Minibinder substitutions against ribonuclease VapC

A tryptophan on a helix of ribonuclease VapC marked this binding site, with leucines and an isoleucine nearby and charged residues around them. A 71-residue minibinder was varied against it. All structures and effects on binding were computed, and none was measured.

Target sequence: MRGWLLDTNVISELRKARADPGVLAFVEAQPGELLYVTEITFGEIRYGIERLDAPSQRTDLNLWLDRTVRPLFAGRILPVSEDVIVRWKTMVVDGQKRGHTFGQPDLFIAAIAALEDLVVVSRDTLHFVEAGVPVFDPWRGKLHAAGKVRALKSPVRAEDVAKILSARATRR

Starting binder: MKYFQRLAAHSQARRMLKQGKSEEEIREILSELFDYSKSLSKEKIDKIIDKAIEDVKAGKTNFIHVRDYED

This is the structural model for those sequences.
Amino acid sequence: MRGWLLDTNVISELRKARADPGVLAFVEAQPGELLYVTEITFGEIRYGIERLDAPSQRTDLNLWLDRTVRPLFAGRILPVSEDVIVRWKTMVVDGQKRGHTFGQPDLFIAAIAALEDLVVVSRDTLHFVEAGVPVFDPWRGKLHAAGKVRALKSPVRAEDVAKILSARATRR
Amino acid sequence: MKYFQRLAAHSQARRMLKQGKSEEEIREILSELFDYSKSLSKEKIDKIIDKAIEDVKAGKTNFIHVRDYED
């Protein structure tokens, strides 16, 4: 595994004055270069800022986004490329064959995670499980992969998860 | 918010030290980057930057315990 792909709900949690202890423990244990985000997450953040009524609040949050969040993830903001769109389309068709209907943002994130060999980090695991991509829930400390749920001890390390995923991949 | 600035300072300090920038140069760049903040004083921002440089030089690869920034 290359690293972790943070869903928007992780970013939202870290904005709180008092973030969840499990989320904090997870992020604090990770090398910063292993933490990835997508353009989808930045689009969601920008949309949320644009909907705010107070111009001063929008200005403050745009400065935060541009001077803190973008530099934090410089080189690790993954685009929606042509390859992502092809993978996303494949997942849509495969899901329909199984009777699943995916939400658009979740499935783009799943497609990127599959292509980039990343584990998704999210509170909302169901859609990623249904898309067949590994997902870690830092609120509960649980890894969902290959139809199984595993409780992981803190500190969670990418190398330990990579071993779990490799053992599963050898079966196939 | 304070977690993001800590994360960003560490990430940028690692990159700039690898590029061969001096600690003084890194402090200047990061101080200017974060000067927009209304929630953190310049003193707290400077402490965050100094801690990030210290941690990267010590070979700490992660965001080290929030408690290491205690008052």
């Amino acid at each position: 595994m290359r690293g972790w792909l943070l869903d928007t709900n992780v970013i939202s949690e870290l904005r709180k004055a008092r973030a969840d202890p499990g989320v904090l423990a997870f992020v604090e244990a990770q090398p910063g270069e292993l933490l990835y985000v997508t353009e989808i997450t930045f689009g969601e953040i920008r949309y949320g800022i644009e909907r705010l009524d107070a111009p001063s609040q929008r200005t403050d949050l745009n400065l935060w986004l541009d001077r803190t969040v973008r530099p934090l993830f410089a080189g690790r903001i993954l685009p929606v490329s042509e390859d992502v769109i092809v993978r996303w389309k494949t997942m849509v068709v495969d899901g329909q064959k199984r009777g699943h209907t995916f939400g658009q943002p979740d499935l783009f994130i799943a497609a990127i995670a599959a292509l980039e060999d990343l584990v998704v980090v999210s509170r909302d695991t169901l859609h990623f499980v249904e898309a067949g991509v590994p997902v870690f829930d830092p609120w509960r400390g649980k890894l969902h992969a290959a139809g199984k749920v595993r409780a992981l001890k803190s500190p969670v390390r990418a190398e330990d998860v990579a071993k779990i995923l490799s053992a599963r991949a050898t079966r196939r | 918010m304070k977690y993001f600035q800590r994360l960003a300072a560490h990430s940028q300090a690692r990159r700039m030290l690898k590029q061969g920038k001096s600690e003084e140069e890194i402090r200047e760049i990061l101080s200017e980057l974060f000067d927009y903040s209304k929630s953190l004083s310049k003193e707290k921002i400077d402490k965050i930057i100094d801690k990030a440089i210290e941690d990267v030089k010590a070979g700490k690869t992660n965001f080290i315990h929030v408690r290491d920034y205690e008052d």

The binder's first helix lay along the site, with F4 against the target's tryptophan, W64. Each step was compared with the reference, the best design up to then, beginning with this one.

Looking at step 1, F4→D/Q12→D/L33→M/Y36→F, the predicted binding verdict was strongly unfavorable. The variant had no reliable pose. Binder F4 had sat among target I11, L14, R15, W64 and L72, a largely hydrophobic pocket ill suited to aspartate. Binder Q12 and L33 had touched target P71, and phenylalanine lacked the hydroxyl that Y36 offered target T68, so several causes were possible.

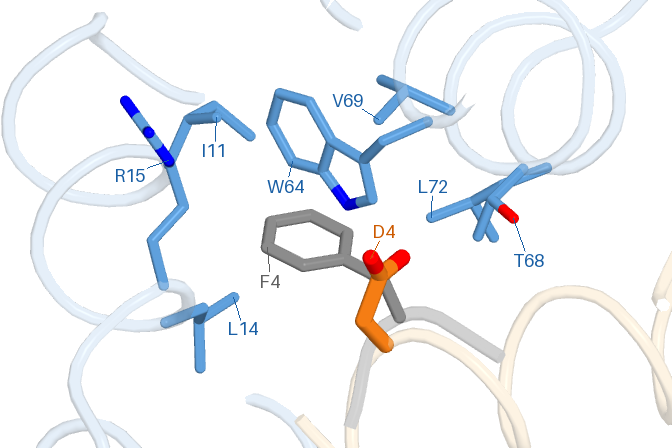
F4→D laid onto the earlier pose, with the old side chain gray, the new one orange and target residues, including L14, W64 and L72, blue. Each close-up shows one of several predicted models, with close polar atoms joined by dashes; only those that persist from model to model count as bonds in the text.

Binding was evaluated in step 2 for A8→I/R15→S/D35→S/K38→P, which was predicted to hurt it badly. No dependable complex emerged. Binder D35 and K38 had formed salt bridges with target R67 and D60, which their uncharged replacements could not. Isoleucine may also have crowded target T68 and L72, where binder A8 had fitted. Binder R15 had made no steady contact.

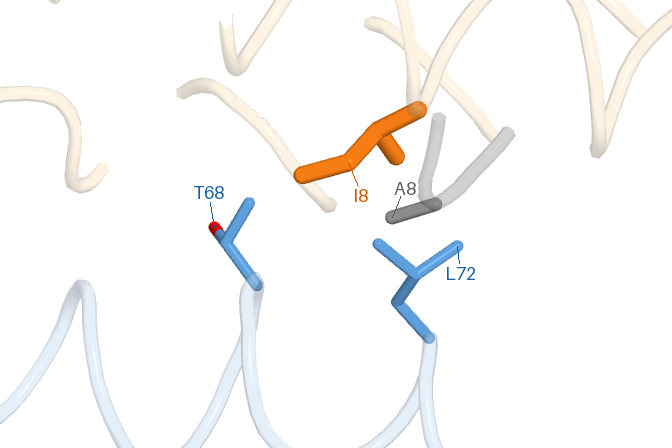
A8→I beside target T68 and L72.

In step 3, M1→Y/Q12→V/Y36→K/F63→K pushed predicted binding far downward. The binder's placement became uncertain. Its M1 and F63 had only grazed the target, so the likelier costs were the Y36 ring, which had covered target L63, W64 and R67, and the hydrogen bond from Q12 to the target's P71 backbone.

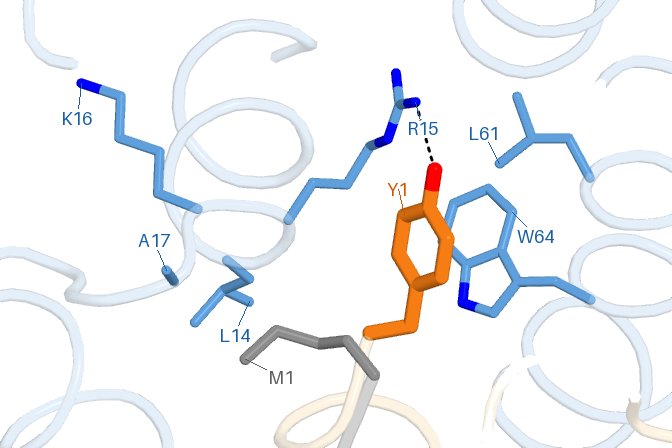
M1→Y near target L14, R15, L61 and W64.

For step 4, L7→V, the computed verdict was strongly unfavorable. Binder L7 had reached target V27 and L72, and this substitution alone left no credible pose. Valine was shorter and less suited to a helix, so it may have left a gap or loosened the binding helix.

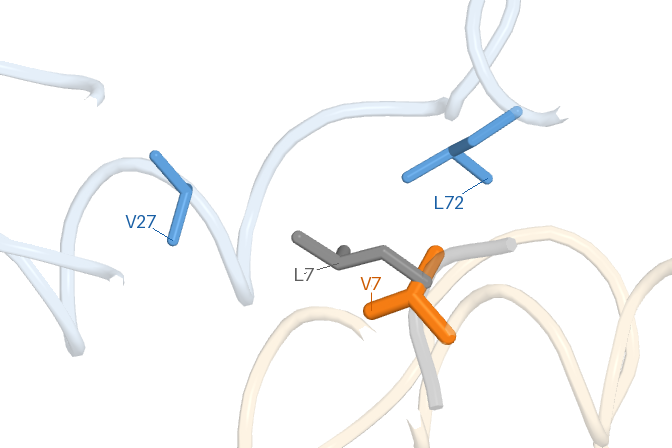
L7→V with target V27 and L72.

Step 5 evaluated F34→E, which hurt predicted binding severely. Binder F34, in the second helix, had rested against target T68, and the variant could not be placed with confidence. Trading a ring for a charge plausibly disrupted that packing or the binder's own fold.

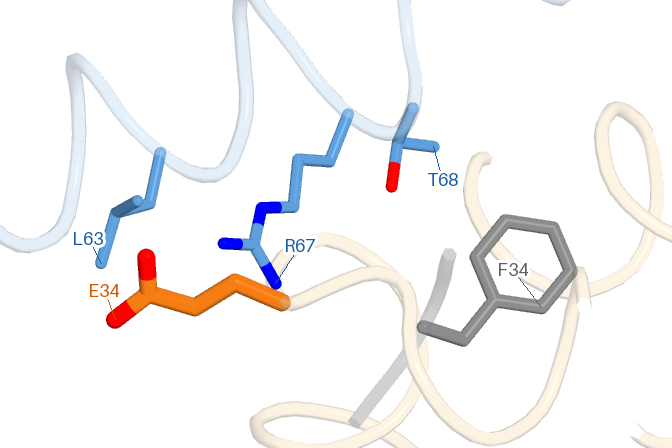
F34→E laid onto the earlier pose, near target L63, R67 and T68.

Basically, I64→A in step 6 pushed predicted binding far upward, and it became the reference. Binder I64, in a loop, had made no steady contact, whereas A64 formed a backbone-to-backbone hydrogen bond with target E28. The smaller side chain probably let the loop settle closer. Binder Y3 also gained packing and a hydrogen bond with target E28, and binder M1 reached target L61, although binder L7 lost target V27.

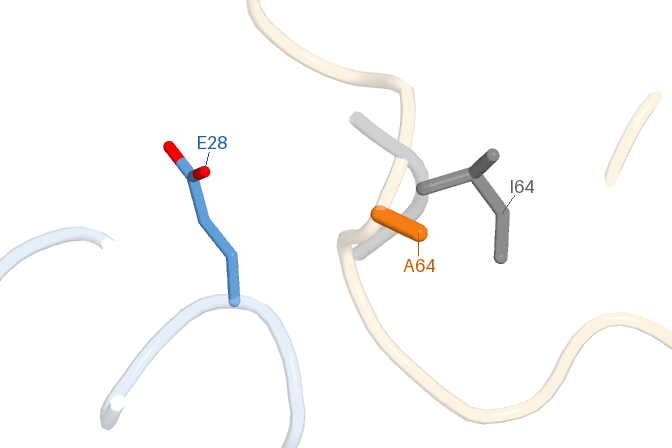
I64→A beside target E28.

Looking at step 7, F4→Y/A8→I/Y36→F/F63→L, the prediction was much worse. No trustworthy pose remained. The substitutions added a hydroxyl at the pocket-filling F4, took one from Y36 and enlarged A8. Binder F63 had by now been lying against target E28 and G32, with its backbone bonded to E28. Each change looked modest, and their effects could not be separated.

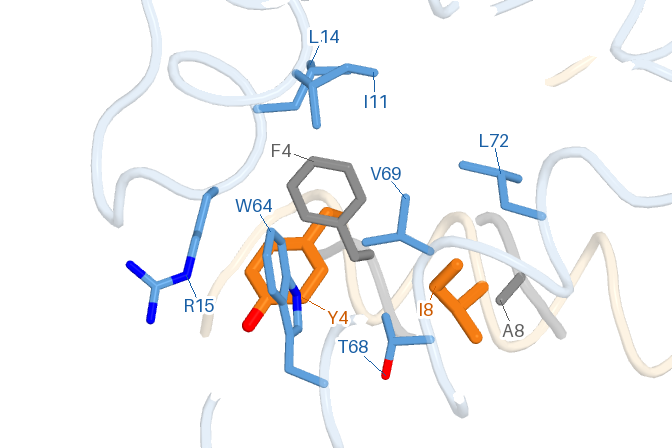
F4→Y and A8→I with target L14, W64, T68 and L72.

Binding was evaluated in step 8 for M1→R/L7→I/Y36→I/F63→S, which hurt the prediction greatly. The complex was left ill defined. Binder M1 had touched target L61 and W64, and binder L7 had touched target L72. Placing a charge at the former, reshaping the latter and removing the Y36 and F63 rings probably sacrificed too much nonpolar packing.

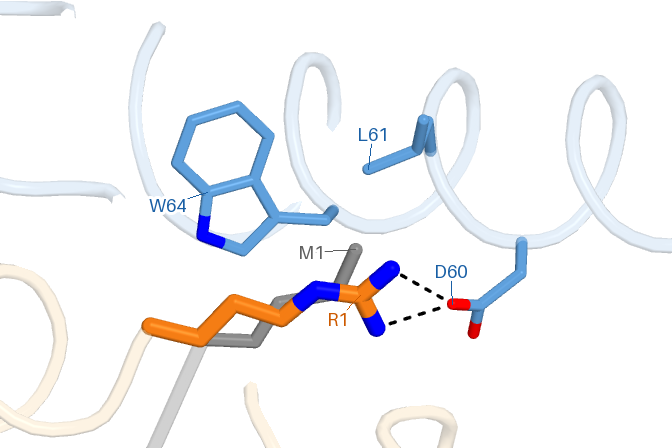
M1→R near target D60, L61 and W64.

In step 9, K21→I/I49→V/H65→N/D68→K moved predicted binding plainly upward, and all were carried into the new reference. None of these binder positions touched the target steadily before or after, and binder R15 lost a contact with target A74. The contacts did not explain the gain.

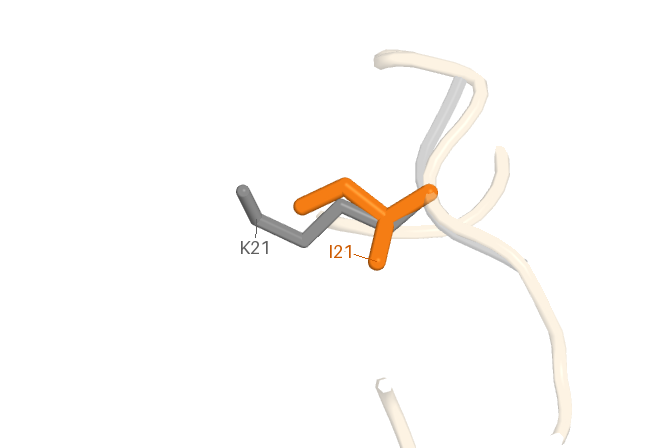
K21→I, with no target residue close enough to draw.

For step 10, Y3→N, the predicted verdict was strongly unfavorable. Binder Y3 had lain against target L14, L24 and E28 and hydrogen-bonded to E28, while asparagine only bonded to the L14 backbone. The salt bridge from binder R67 to target E28 and the hydrogen bond from binder S11 to target R76 also went. Binder L7 and F34 regained their starting contacts, but this apparently could not replace a ring long enough to span that surface.

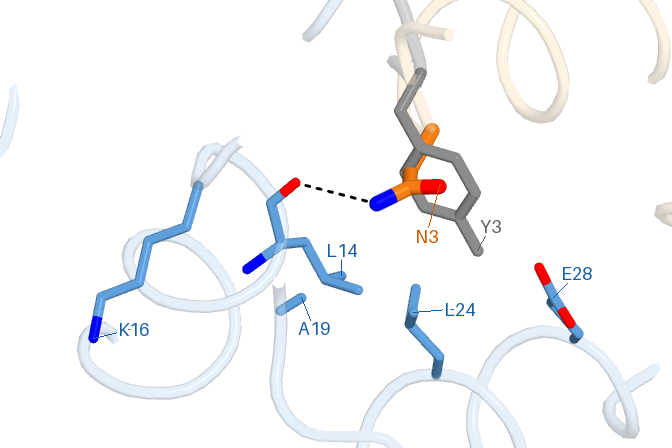
Y3→N with target L14, L24 and E28.

Step 11 evaluated F4→M/I21→K/D55→H/K68→G, which was predicted to hurt binding heavily. Methionine kept target I11, L14 and W64 and added V69, but lost R15 and L72. Binder S11 lost its hold on target L72 and R76, while binder M1 and T61 found new contacts. A flexible chain may have filled the pocket less well than a ring. However, the other substitutions, though away from the target, included changes at positions from step 9's gain.

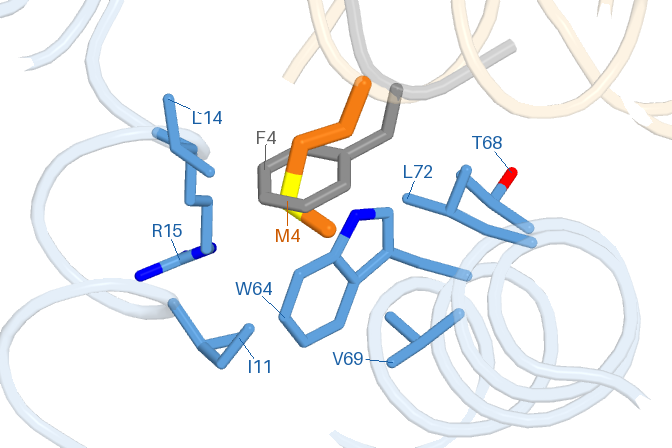
F4→M among target I11, L14, W64, V69 and L72.

Basically, S11→A in step 12 left predicted binding about where it was, and it was not kept. Alanine still touched target L72 but gave up serine's hydrogen bonds to the L72 backbone and to target R76. Those bonds therefore seemed to contribute little, and losing them probably did not account for the preceding drops.

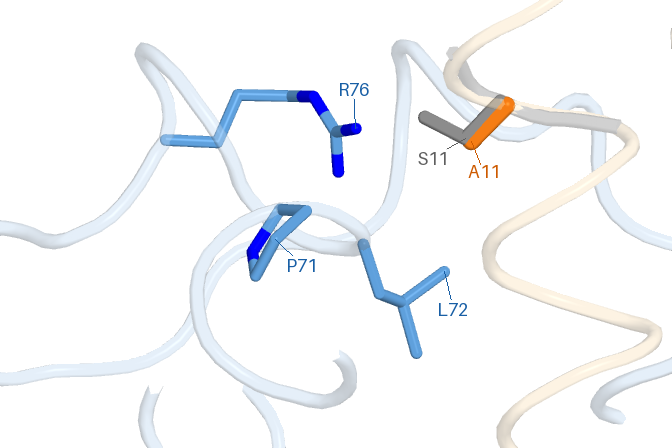
S11→A near target P71, L72 and R76.

Looking at step 13, F4→H/L33→Y/N62→Q/F63→L, the computed verdict was strongly unfavorable. There was no reliable pose to inspect. Histidine brought polar atoms to the hydrophobic pocket, and tyrosine added bulk where binder L33 had met target R67 and P71. The loop substitutions may also have disturbed binder N62 on target A29 and Q30, and binder F63 on target E28, G32 and L35.

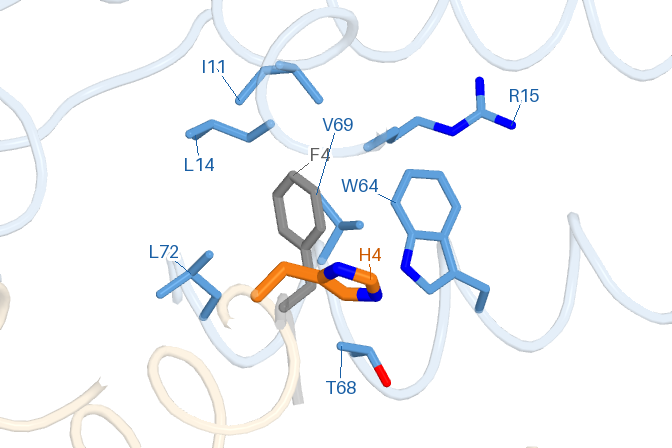
F4→H laid onto the earlier pose, among target I11, L14, W64 and L72.

Binding was evaluated in step 14 for F63→Y, which in the prediction neither clearly helped nor hurt, so the reference stood. Tyrosine kept the backbone bond to target E28 and the packing on E28, G32 and L35, suggesting room for a hydroxyl. Binder R15 regained target A74, and binder S11 again lost its hydrogen bonds.

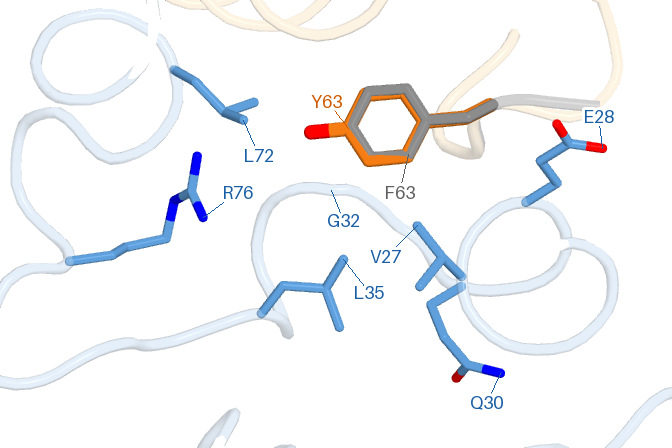
F63→Y with target E28, G32 and L35.

In step 15, A8→T pushed predicted binding nowhere much, and alanine stayed. Threonine retained target T68 and L72, reached P71 and hydrogen-bonded to the T68 backbone, while binder S11 stopped packing on target L72. A slightly larger side chain evidently fitted, but the extra contacts brought no clear benefit.

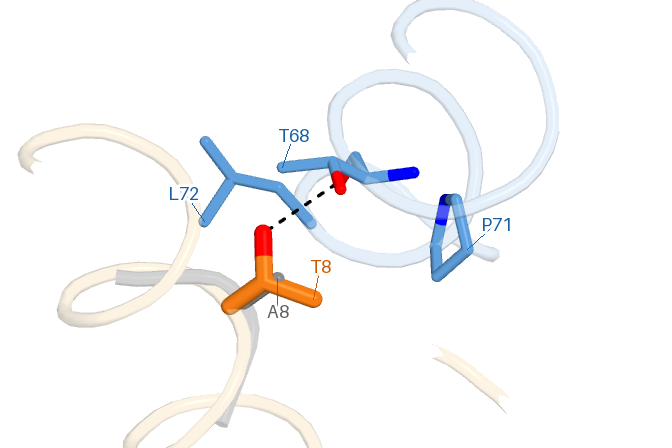
A8→T with target T68, P71 and L72.

For step 16, M1→N/F4→E/L33→Q/Y36→V, the predicted verdict was far worse. No convincing complex formed in the model. Binder M1, F4 and Y36 had all rested on target W64, so making the first two polar and shortening the third probably stripped its cover. Glutamine also replaced the nonpolar L33 beside target P71.

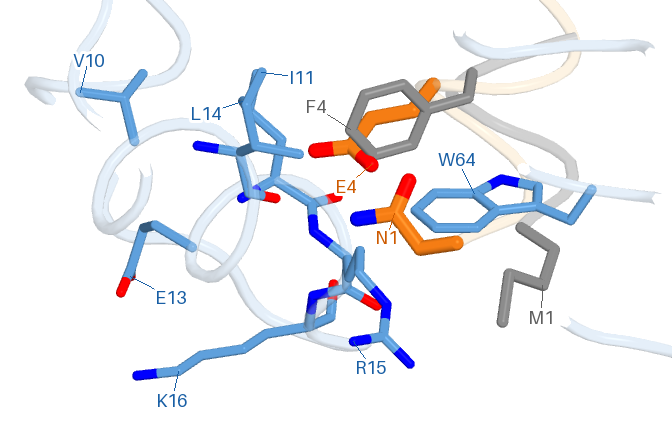
F4→E and M1→N laid onto the earlier pose, near target I11, L14, R15 and W64.

Step 17 evaluated N62→L, which hurt predicted binding severely. Binder N62 had touched target A29 and Q30, and with leucine the whole pose became uncertain. Asparagine tolerates backbone shapes that leucine disfavors, so it may have supported the loop whose backbone bonded to target E28 and G32.

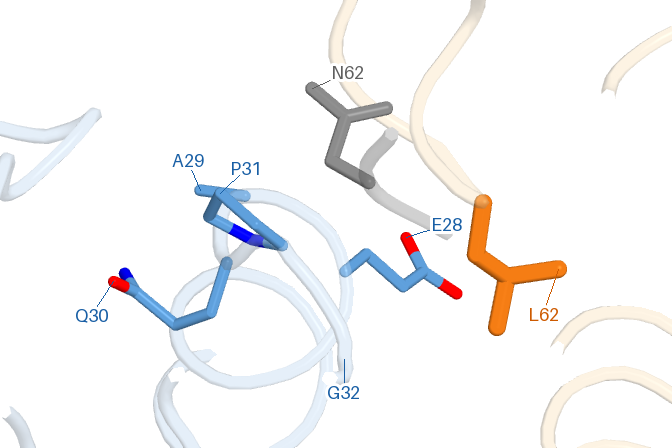
N62→L beside target E28, A29, Q30 and G32.

Basically, A8→L/K18→S/L33→R/A64→P in step 18 drove predicted binding far downward. The binder had no settled position. Serine could not keep binder K18's salt bridge to target E33, arginine put a like charge beside target R67, and leucine added bulk against target T68 and L72. Proline lacked a backbone NH and may have broken binder A64's bond to target E28. None was tested alone.

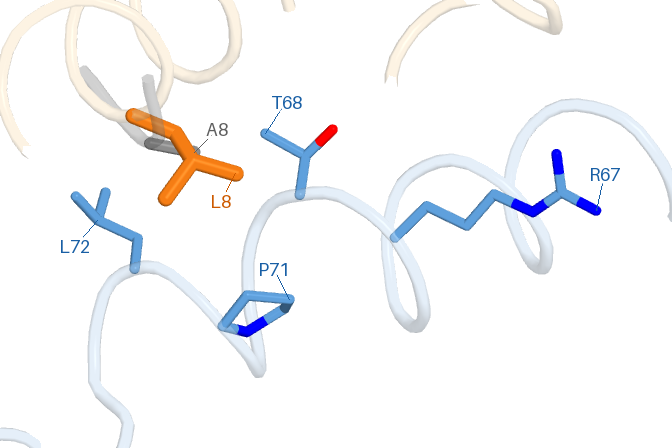
A8→L near target R67, T68, P71 and L72.

The best design came from step 9 and combined I64→A with K21→I/I49→V/H65→N/D68→K. Its predicted binding was far better than the start's, and its modelled interface was confident.

Final binder: MKYFQRLAAHSQARRMLKQGISEEEIREILSELFDYSKSLSKEKIDKIVDKAIEDVKAGKTNFANVRKYED

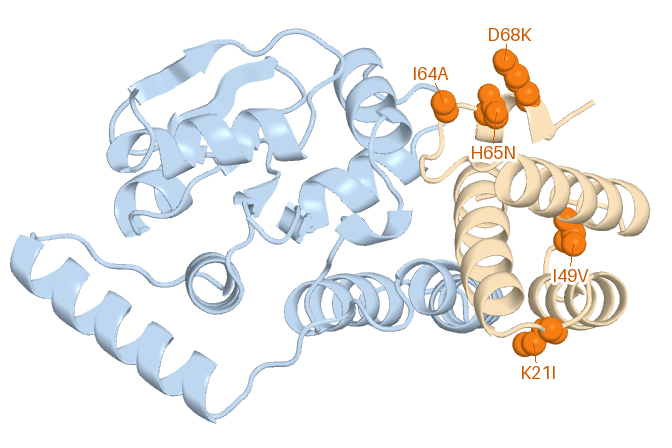
The final complex, with the target pale blue, the binder pale orange and side chains that differ from the start as orange spheres.

Overall, the predictions favored nonpolar cover for the target's L14, W64 and L72. On the binder, single substitutions supported tyrosine at 3, leucine at 7 and phenylalanine at 34. Phenylalanine at 4 and tyrosine at 36 appeared central too, though they were only changed alongside other positions, as were L33 and the salt-bridging K18, D35 and K38. Small side chains suited 8 (alanine or threonine) and 11 (serine or alanine).

Near target E28 and G32, the predictions favored a binder loop close enough for backbone hydrogen bonds, with asparagine at 62, phenylalanine or tyrosine at 63 and alanine at 64. They argued against shortening 3 or 7, an acid at 34, leucine at 62 and isoleucine at 64, and, less firmly, against polar groups at 4 or large side chains at 8.